The target was protein vraC from Staphylococcus.

Target sequence: MQRYLNVGRKETRYLNIEQQALMDYQALFDDASTTTIPLLFFARYWSKFELFQPFIGEAITLVETNVNQPQAILYEASIEATMTYMAYKKIKGFERFQFELALPHDNTIQQTFVKRVGH

Starting minibinder sequence: MKIHVYRDEDDNRKIDRLVGEAVDEFRRTGDAMGALRKLKKKLLAEGFTDNEVKVIFLQKFELFQ

In silico complex, binder last:
């Protein structure tokens, strides 16, 4: 796959929010809410997107997560999300690429990854 | 809010080692939550923030299923 040619592509999916997984996460981090989904929790769903599949199994390093949460998301078993391949850049032997997950009510999560070229 | 997990190769190796130890404990005991709670304490003791620990866990949850 030519990585720079896919920049700008989007993929929309309905995420199935497993209630036990959410409860386990909330118990680990002392989240008292029973009605909302902590926004960062959605970071677990990156692997569900076909757009991200070419990067699974590669030696990539997550270097930044940027969360913008203007509004809480109430729990629902199915949540619509759109992934966008936001950016690609090659710098001095490293590839840097960024994805964004767009969630209800203009909430977003961006993640930036790096990979050493030739690995 | 920005969360920076990887800071250098030493941090990455430390995360990998601690996660691997927790996975081994989970496989031996069958107690995923116990292993994860212990892992959380170890990561905080190494100076990672609550948000950094959350990101690490969200990348690694499938290893504890």
């Amino acid at each position: 796959m030519q990585r720079y040619l896919n920049v700008g592509r989007k993929e929309t999916r309905y995420l199935n929010i497993e209630q036990q997984a959410l409860m386990d996460y909330q118990a680990l981090f002392d989240d008292a809410s029973t009605t909302t989904i902590p926004l960062l929790f959605f970071a677990r769903y990156w692997s569900k997107f076909e757009l991200f599949q070419p990067f699974i199994g590669e030696a990539i390093t997550l270097v930044e997560t940027n969360v913008n949460q203007p509004q809480a998301i109430l729990y629902e078993a199915s949540i619509e999300a759109t992934m966008t391949y936001m950016a690609y850049k090659k710098i001095k032997g490293f590839e840097r690429f960024q994805f964004e997950l767009a969630l209800p009510h203009d909430n977003t999560i961006q993640q930036t990854f790096v990979k050493r070229v030739g690995h | 809010m920005k969360i920076h997990v990887y800071r250098d190769e030493d941090d990455n190796r430390k995360i990998d080692r601690l996660v691997g130890e927790a996975v081994d404990e989970f496989r031996r005991t069958g107690d995923a939550m116990g292993a994860l709670r212990k892992l959380k304490k170890k990561l905080l003791a190494e100076g990672f923030t609550d948000n950094e620990v959350k990101v690490i866990f969200l990348q690694k949850f499938e290893l504890f299923q």

All structures and binding effects described here were computed rather than measured.

## K40Y

When K40Y was introduced into the starting design, predicted binding declined. In binder helix 2, Lys40 had rested against target Phe29 and hydrogen-bonded to the backbone of target Leu28. Tyrosine kept the first contact but lost the hydrogen bond. The binder's first strand also shifted its pairing, and binder Ile3 and Lys54 lost contact with target Leu40. Lysine was retained.

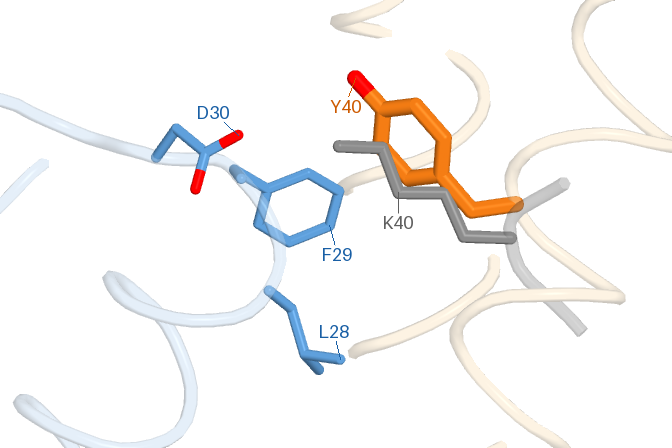
K40Y is shown with target Leu28, Phe29 and Asp30, with the old side chain gray, the new one orange and target residues blue. Dashes in these pictures mark polar contacts in a single prediction; the text counts only contacts that most of the models share.

## Q59D

In this model, Q59D appeared to leave the binder better at binding the target. Both side chains, in binder helix 3, lay against target Leu62, so the local contact did not explain the gain. Farther away, binder Met1 and Ile3 gained backbone hydrogen bonds to target Gln69 and Val67, although the unfavorable K40Y had produced these too. This mutant became the working design.

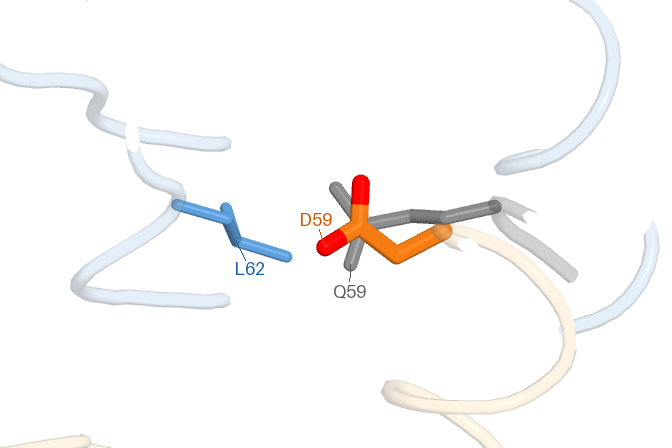
Q59D is shown beside target Leu62.

## Y6H

The Y6H mutant was predicted to be strongly affinity-reducing. Tyrosine and histidine, in the binder's first strand, both only grazed target Val63 and Glu64. Elsewhere, binder Asp59 lost contact with target Leu62, and binder Phe61 with target Arg44. The tyrosine may therefore have helped seat the binder as a whole, and it was kept.

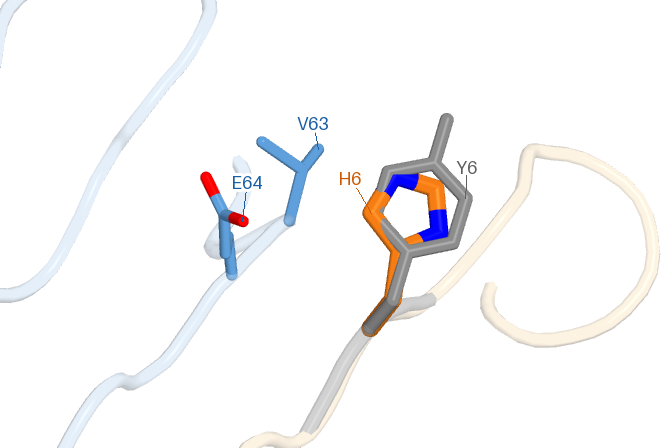
Y6H is shown with target Val63 and Glu64.

## K40H

With K40H in the working design, predicted binding declined. Histidine preserved both the hydrogen bond to the backbone of target Leu28 and the contact with target Phe29, leaving no lost interaction to blame. Lysine's positive charge may have suited nearby target Asp30 better than either histidine or tyrosine did. The mutation was dropped.

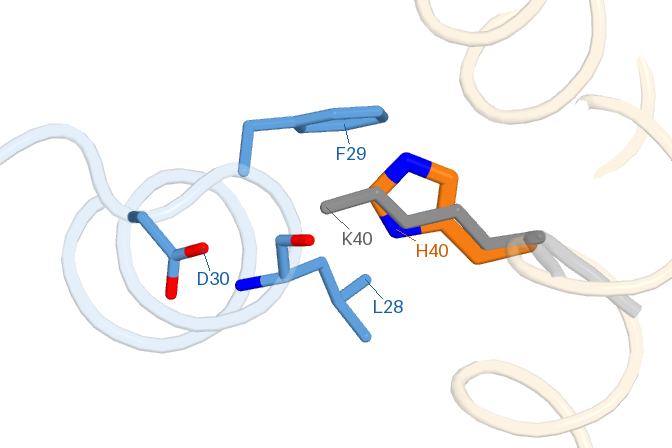
K40H is shown with target Leu28, Phe29 and Asp30.

## V55S

In the model, V55S appeared to make binding far worse. Val55 in binder helix 3 had nestled against target Leu40 and Thr65, whereas serine only brushed target Leu62 and Thr65. The binder's strand also slipped back to its starting pairing. A small polar side chain probably left this largely nonpolar spot underfilled, so valine stayed.

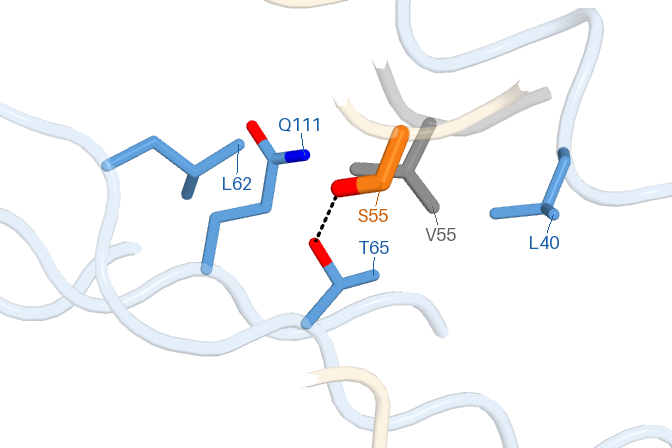
V55S is shown with target Leu40, Leu62, Thr65 and Gln111.

## N51H

The prediction classed N51H as strongly affinity-reducing. At this site in binder helix 3, neither asparagine nor histidine made more than glancing contact with target Leu40. Binder Leu58 lost its contact with target Ala43, which hinted that the larger ring disturbed the helix but hardly explained so large a decline. Asparagine was retained.

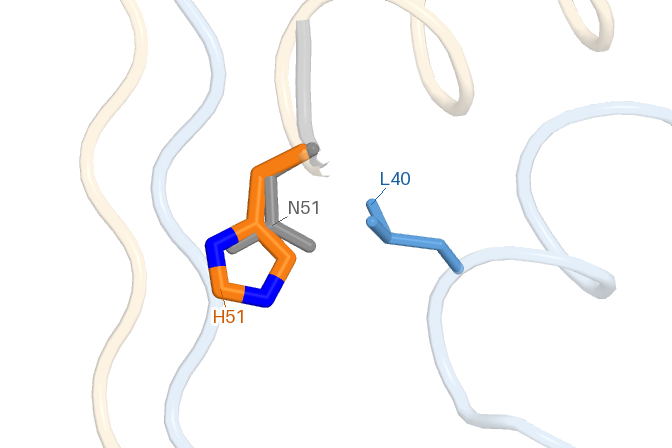
N51H is shown beside target Leu40.

## H4K+Y6K

When H4K+Y6K was introduced, predicted binding fell. On the binder's strand, Lys4 replaced the hydrogen bond from His4 to target Glu64 with a salt bridge and stayed against target Asn66, while Lys6 leaned on that same glutamate. However, binder Ile3, Arg7 and Leu58 lost contact with target Leu40, Val63 and Ala43, respectively. The charge pairing apparently did not repay the lost nonpolar contacts. The cost could not be divided between the mutations, and both were dropped.

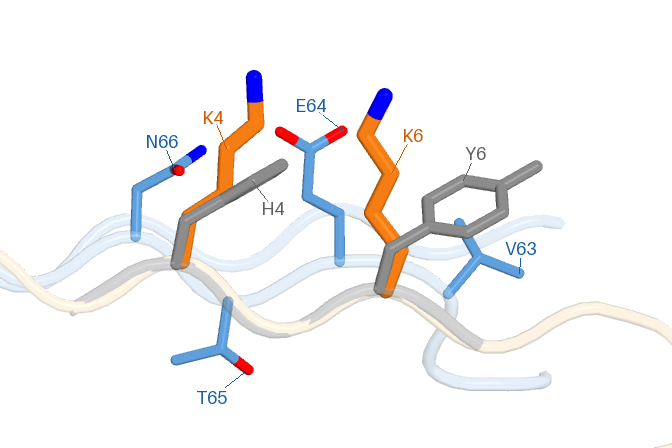
H4K+Y6K is shown with target Val63, Glu64, Thr65 and Asn66.

## K54R

As modelled, K54R left the binder better at binding the target. Lys54 in binder helix 3 had lain against target Tyr25, Phe29 and Leu40. Arginine kept those contacts and added a hydrogen bond to target Tyr25 and a salt bridge with target Asp31. Its guanidinium group probably reached these polar partners while its stem still covered the hydrophobic patch. K54R joined Q59D in the working design.

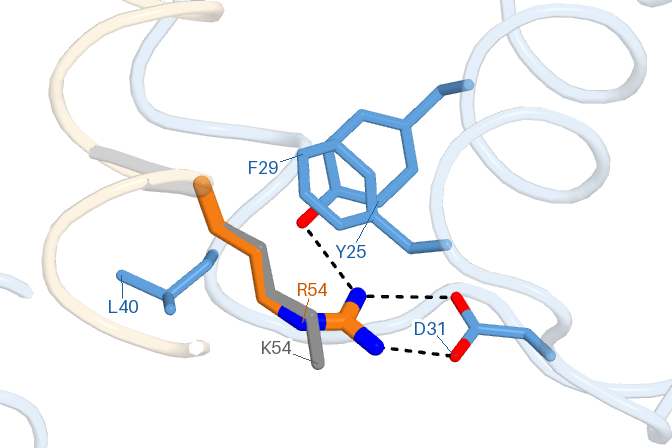
K54R is shown with target Tyr25, Phe29, Asp31 and Leu40.

## F57W

The F57W mutant was computed to be affinity-reducing. Phe57 in binder helix 3 had sat against target Leu28 and Phe29, and tryptophan reached target Tyr25 as well. The wider contact did not help, perhaps because the bulkier indole fitted less comfortably in a space that phenylalanine already filled. Phenylalanine stayed.

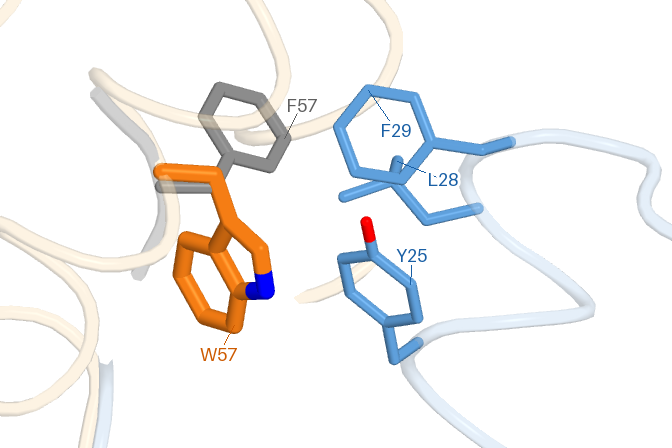
F57W is shown with target Tyr25, Leu28 and Phe29.

## R7F+F61H

When R7F+F61H was added to the working design, predicted binding improved. On the binder's strand, Phe7 kept the backbone hydrogen bond to target Val63 but gave up arginine's contact with target Leu62. In binder helix 3, Phe61 had simply rested on target Arg44, whereas His61 also hydrogen-bonded to its side chain and backbone. Binder Leu58 regained contact with that arginine, and binder Glu62 gained a hydrogen bond to target Ser47. These polar bonds offered a plausible explanation, but neither mutation was tested alone. Both were carried forward.

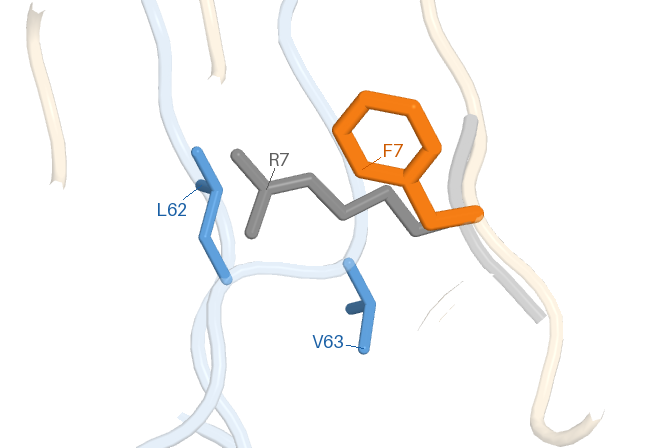
R7F is shown with target Leu62 and Val63.

## M1H

In this model, M1H appeared to leave binding no better or worse. Either residue at the start of the binder's strand lay against target Gln69 and shared a backbone hydrogen bond with it. Such bonds need no particular side chain, which probably explained the tolerance. Methionine was kept.

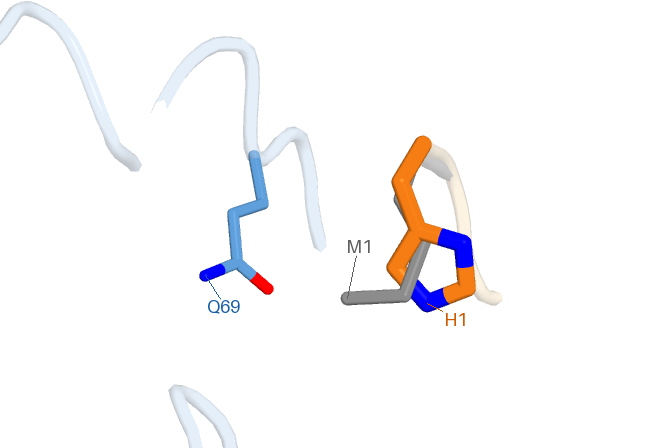
M1H is shown beside target Gln69.

## K2I

The prediction classed K2I as affinity-neutral. Lys2 on the binder's strand had leaned on target Asn68, while isoleucine only skimmed target Val67 and Asn68. The lysine contact thus seemed to contribute little, and the working design was unchanged.

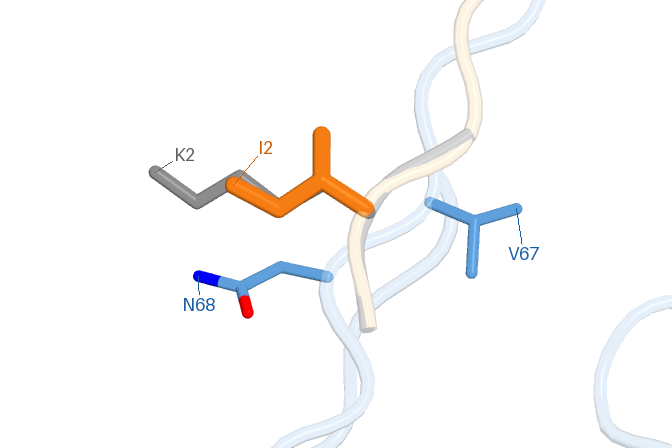
K2I is shown with target Val67 and Asn68.

## R37L

When R37L was introduced, predicted binding held steady. Arg37 in binder helix 2 had scarcely reached target Leu28, and leucine settled against it more fully. This may have added little because binder Met33, Leu36 and Phe57 already covered that residue. The mutation was not adopted.

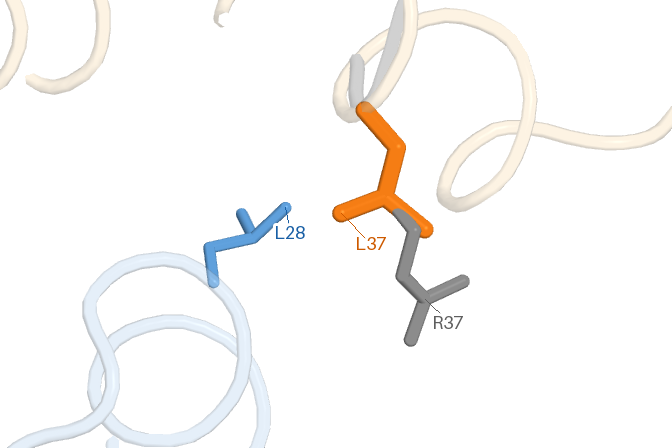
R37L is shown beside target Leu28.

## H61Q

As modelled, H61Q left binding about the same. Glutamine in binder helix 3 still lay against target Arg44 and hydrogen-bonded to its side chain, but lacked histidine's bond to its backbone. That backbone bond therefore seemed dispensable. Histidine remained in the working design.

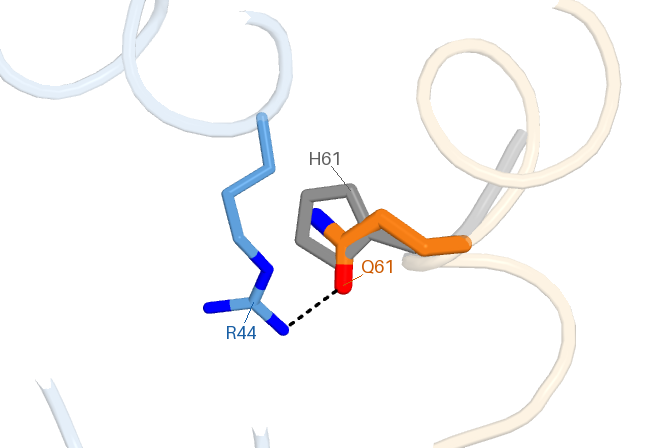
H61Q is shown beside target Arg44.

## R37E

The R37E mutant was predicted to be affinity-neutral. Glutamate, like arginine, made only marginal contact with target Leu28. With positive, negative and nonpolar side chains faring alike, binder position 37 appeared peripheral to the interface. Arginine stayed.

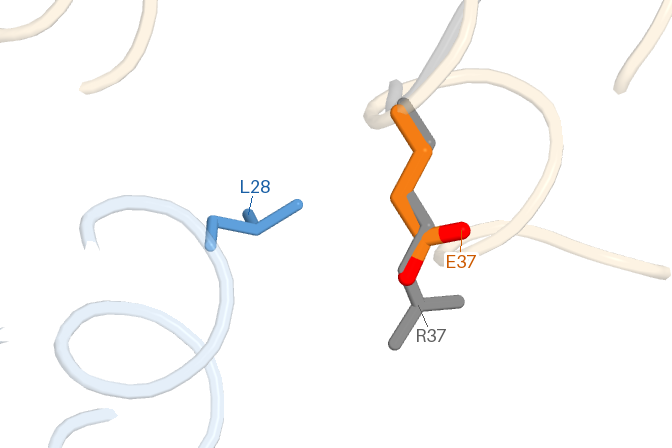
R37E is shown beside target Leu28.

## Q65E

With Q65E in the working design, predicted binding was essentially unchanged. The binder's terminal Gln65 had only brushed target Arg44, and glutamate formed a salt bridge with it. A charge pair on a probably mobile, exposed chain end may have gained little over contact with water. The mutation was not kept.

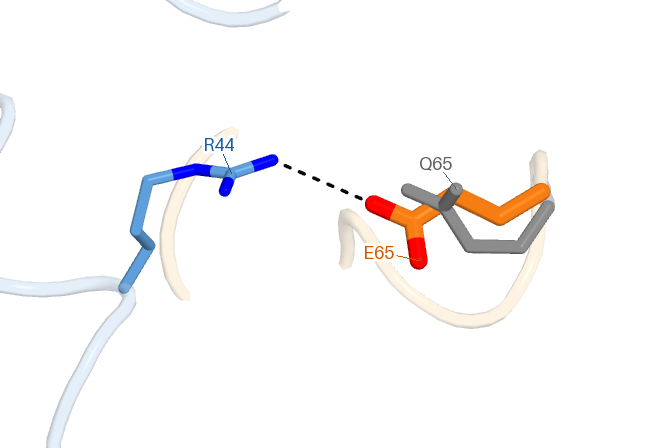
Q65E is shown beside target Arg44.

## D50T

In the model, D50T appeared neither to help nor to harm binding. Both side chains, early in binder helix 3, only grazed target Phe29. Binder Leu58 lost contact with target Ala43, suggesting that this loss alone had not caused the decline with N51H. Aspartate was retained.

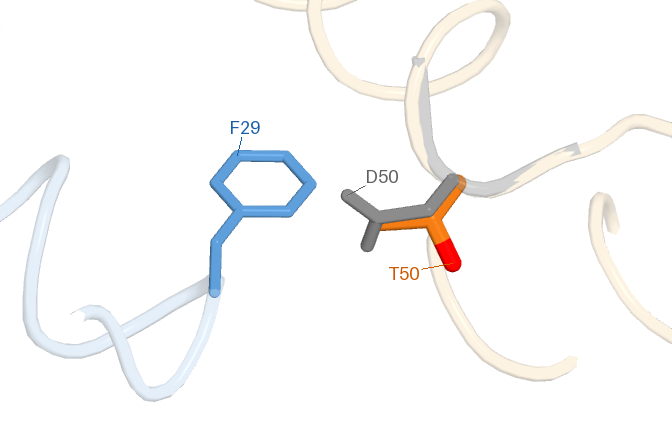
D50T is shown beside target Phe29.

## D59V+H61N

The D59V+H61N mutant was computed to be strongly affinity-reducing. In binder helix 3, Asp59 had rested against target Leu62, whereas valine only skimmed target Ala43, Leu62 and Gln111. Binder Asn61 kept a hydrogen bond to the side chain of target Arg44 but lost the one to its backbone. New contacts from binder Phe7 and Asn12 to target Leu62 did not compensate. Because H61Q had shed the same backbone bond harmlessly, D59V was a suspect, but asparagine's shorter reach could also have mattered. Both mutations were dropped.

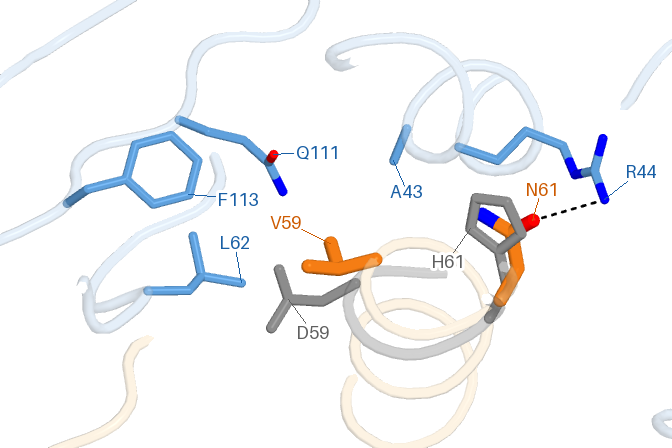
D59V+H61N is shown with target Ala43, Arg44, Leu62, Gln111 and Phe113.

## K40E+V53D

When K40E+V53D was introduced, predicted binding declined sharply. Binder Lys40 and Val53 had both touched target Phe29, and the lysine had also bonded to the backbone of target Leu28 and formed a salt bridge with target Asp30. The mutant could not be placed reliably on the target, so its contacts were unknown. Charge repulsion near that aspartate and a carboxylate against the aromatic ring were both plausible causes. Neither mutation was kept.

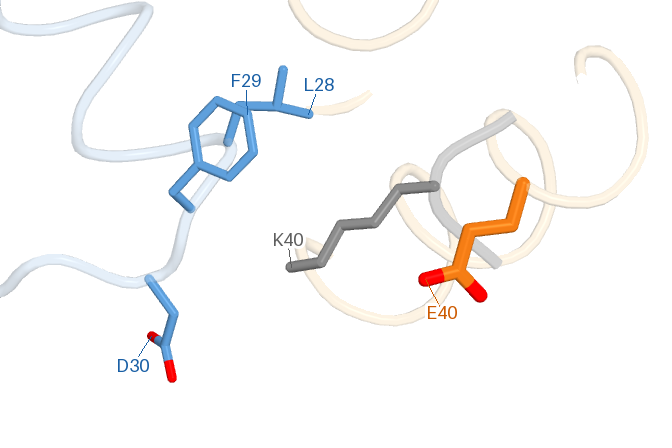
K40E is shown with target Leu28, Phe29 and Asp30.

## The resulting design

The best design carried R7F+K54R+Q59D+F61H. It was predicted to bind far better than the start, with a confidently modelled interface.

Final sequence: MKIHVYFDEDDNRKIDRLVGEAVDEFRRTGDAMGALRKLKKKLLAEGFTDNEVRVIFLDKHELFQ

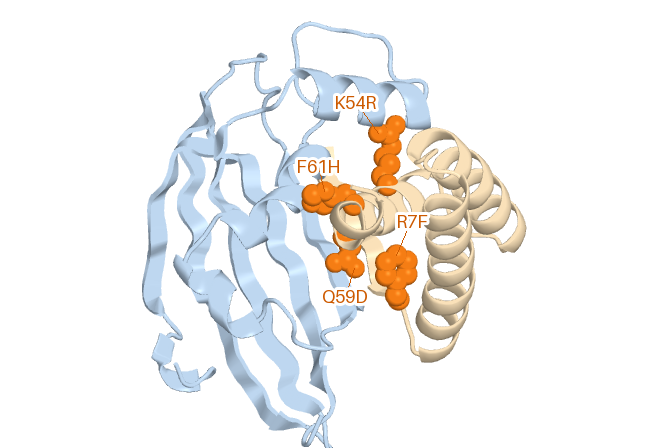
The final complex is shown with the target pale blue, the binder pale orange and the side chains that differ from the start as orange spheres.

The predictions favored a binder that paired a strand with the target's backbone from Val63 to Gln69 and covered the hydrophobic patch of target Tyr25, Leu28, Phe29 and Leu40 with helices. Binder Met33, Leu36, Val53, Val55, Phe57 and Leu58 supplied that cover, with valine preferred over serine at 55 and phenylalanine over tryptophan at 57.

Around the patch, they favored long, positive side chains, with binder Lys40 near target Asp30 and binder Arg54 reaching target Tyr25 and Asp31. Histidine or glutamine at binder position 61 suited target Arg44, and aspartate was preferred at binder position 59, for reasons the contacts left unclear. Binder positions 1, 2, 37, 50 and 65 tolerated the mutations tried without benefiting.

The predictions argued against rings at binder position 40 and against the pairs H4K+Y6K, D59V+H61N and K40E+V53D. They also favored keeping binder Tyr6 and Asn51, where histidine was very costly even though the original side chains had made little direct contact with the target.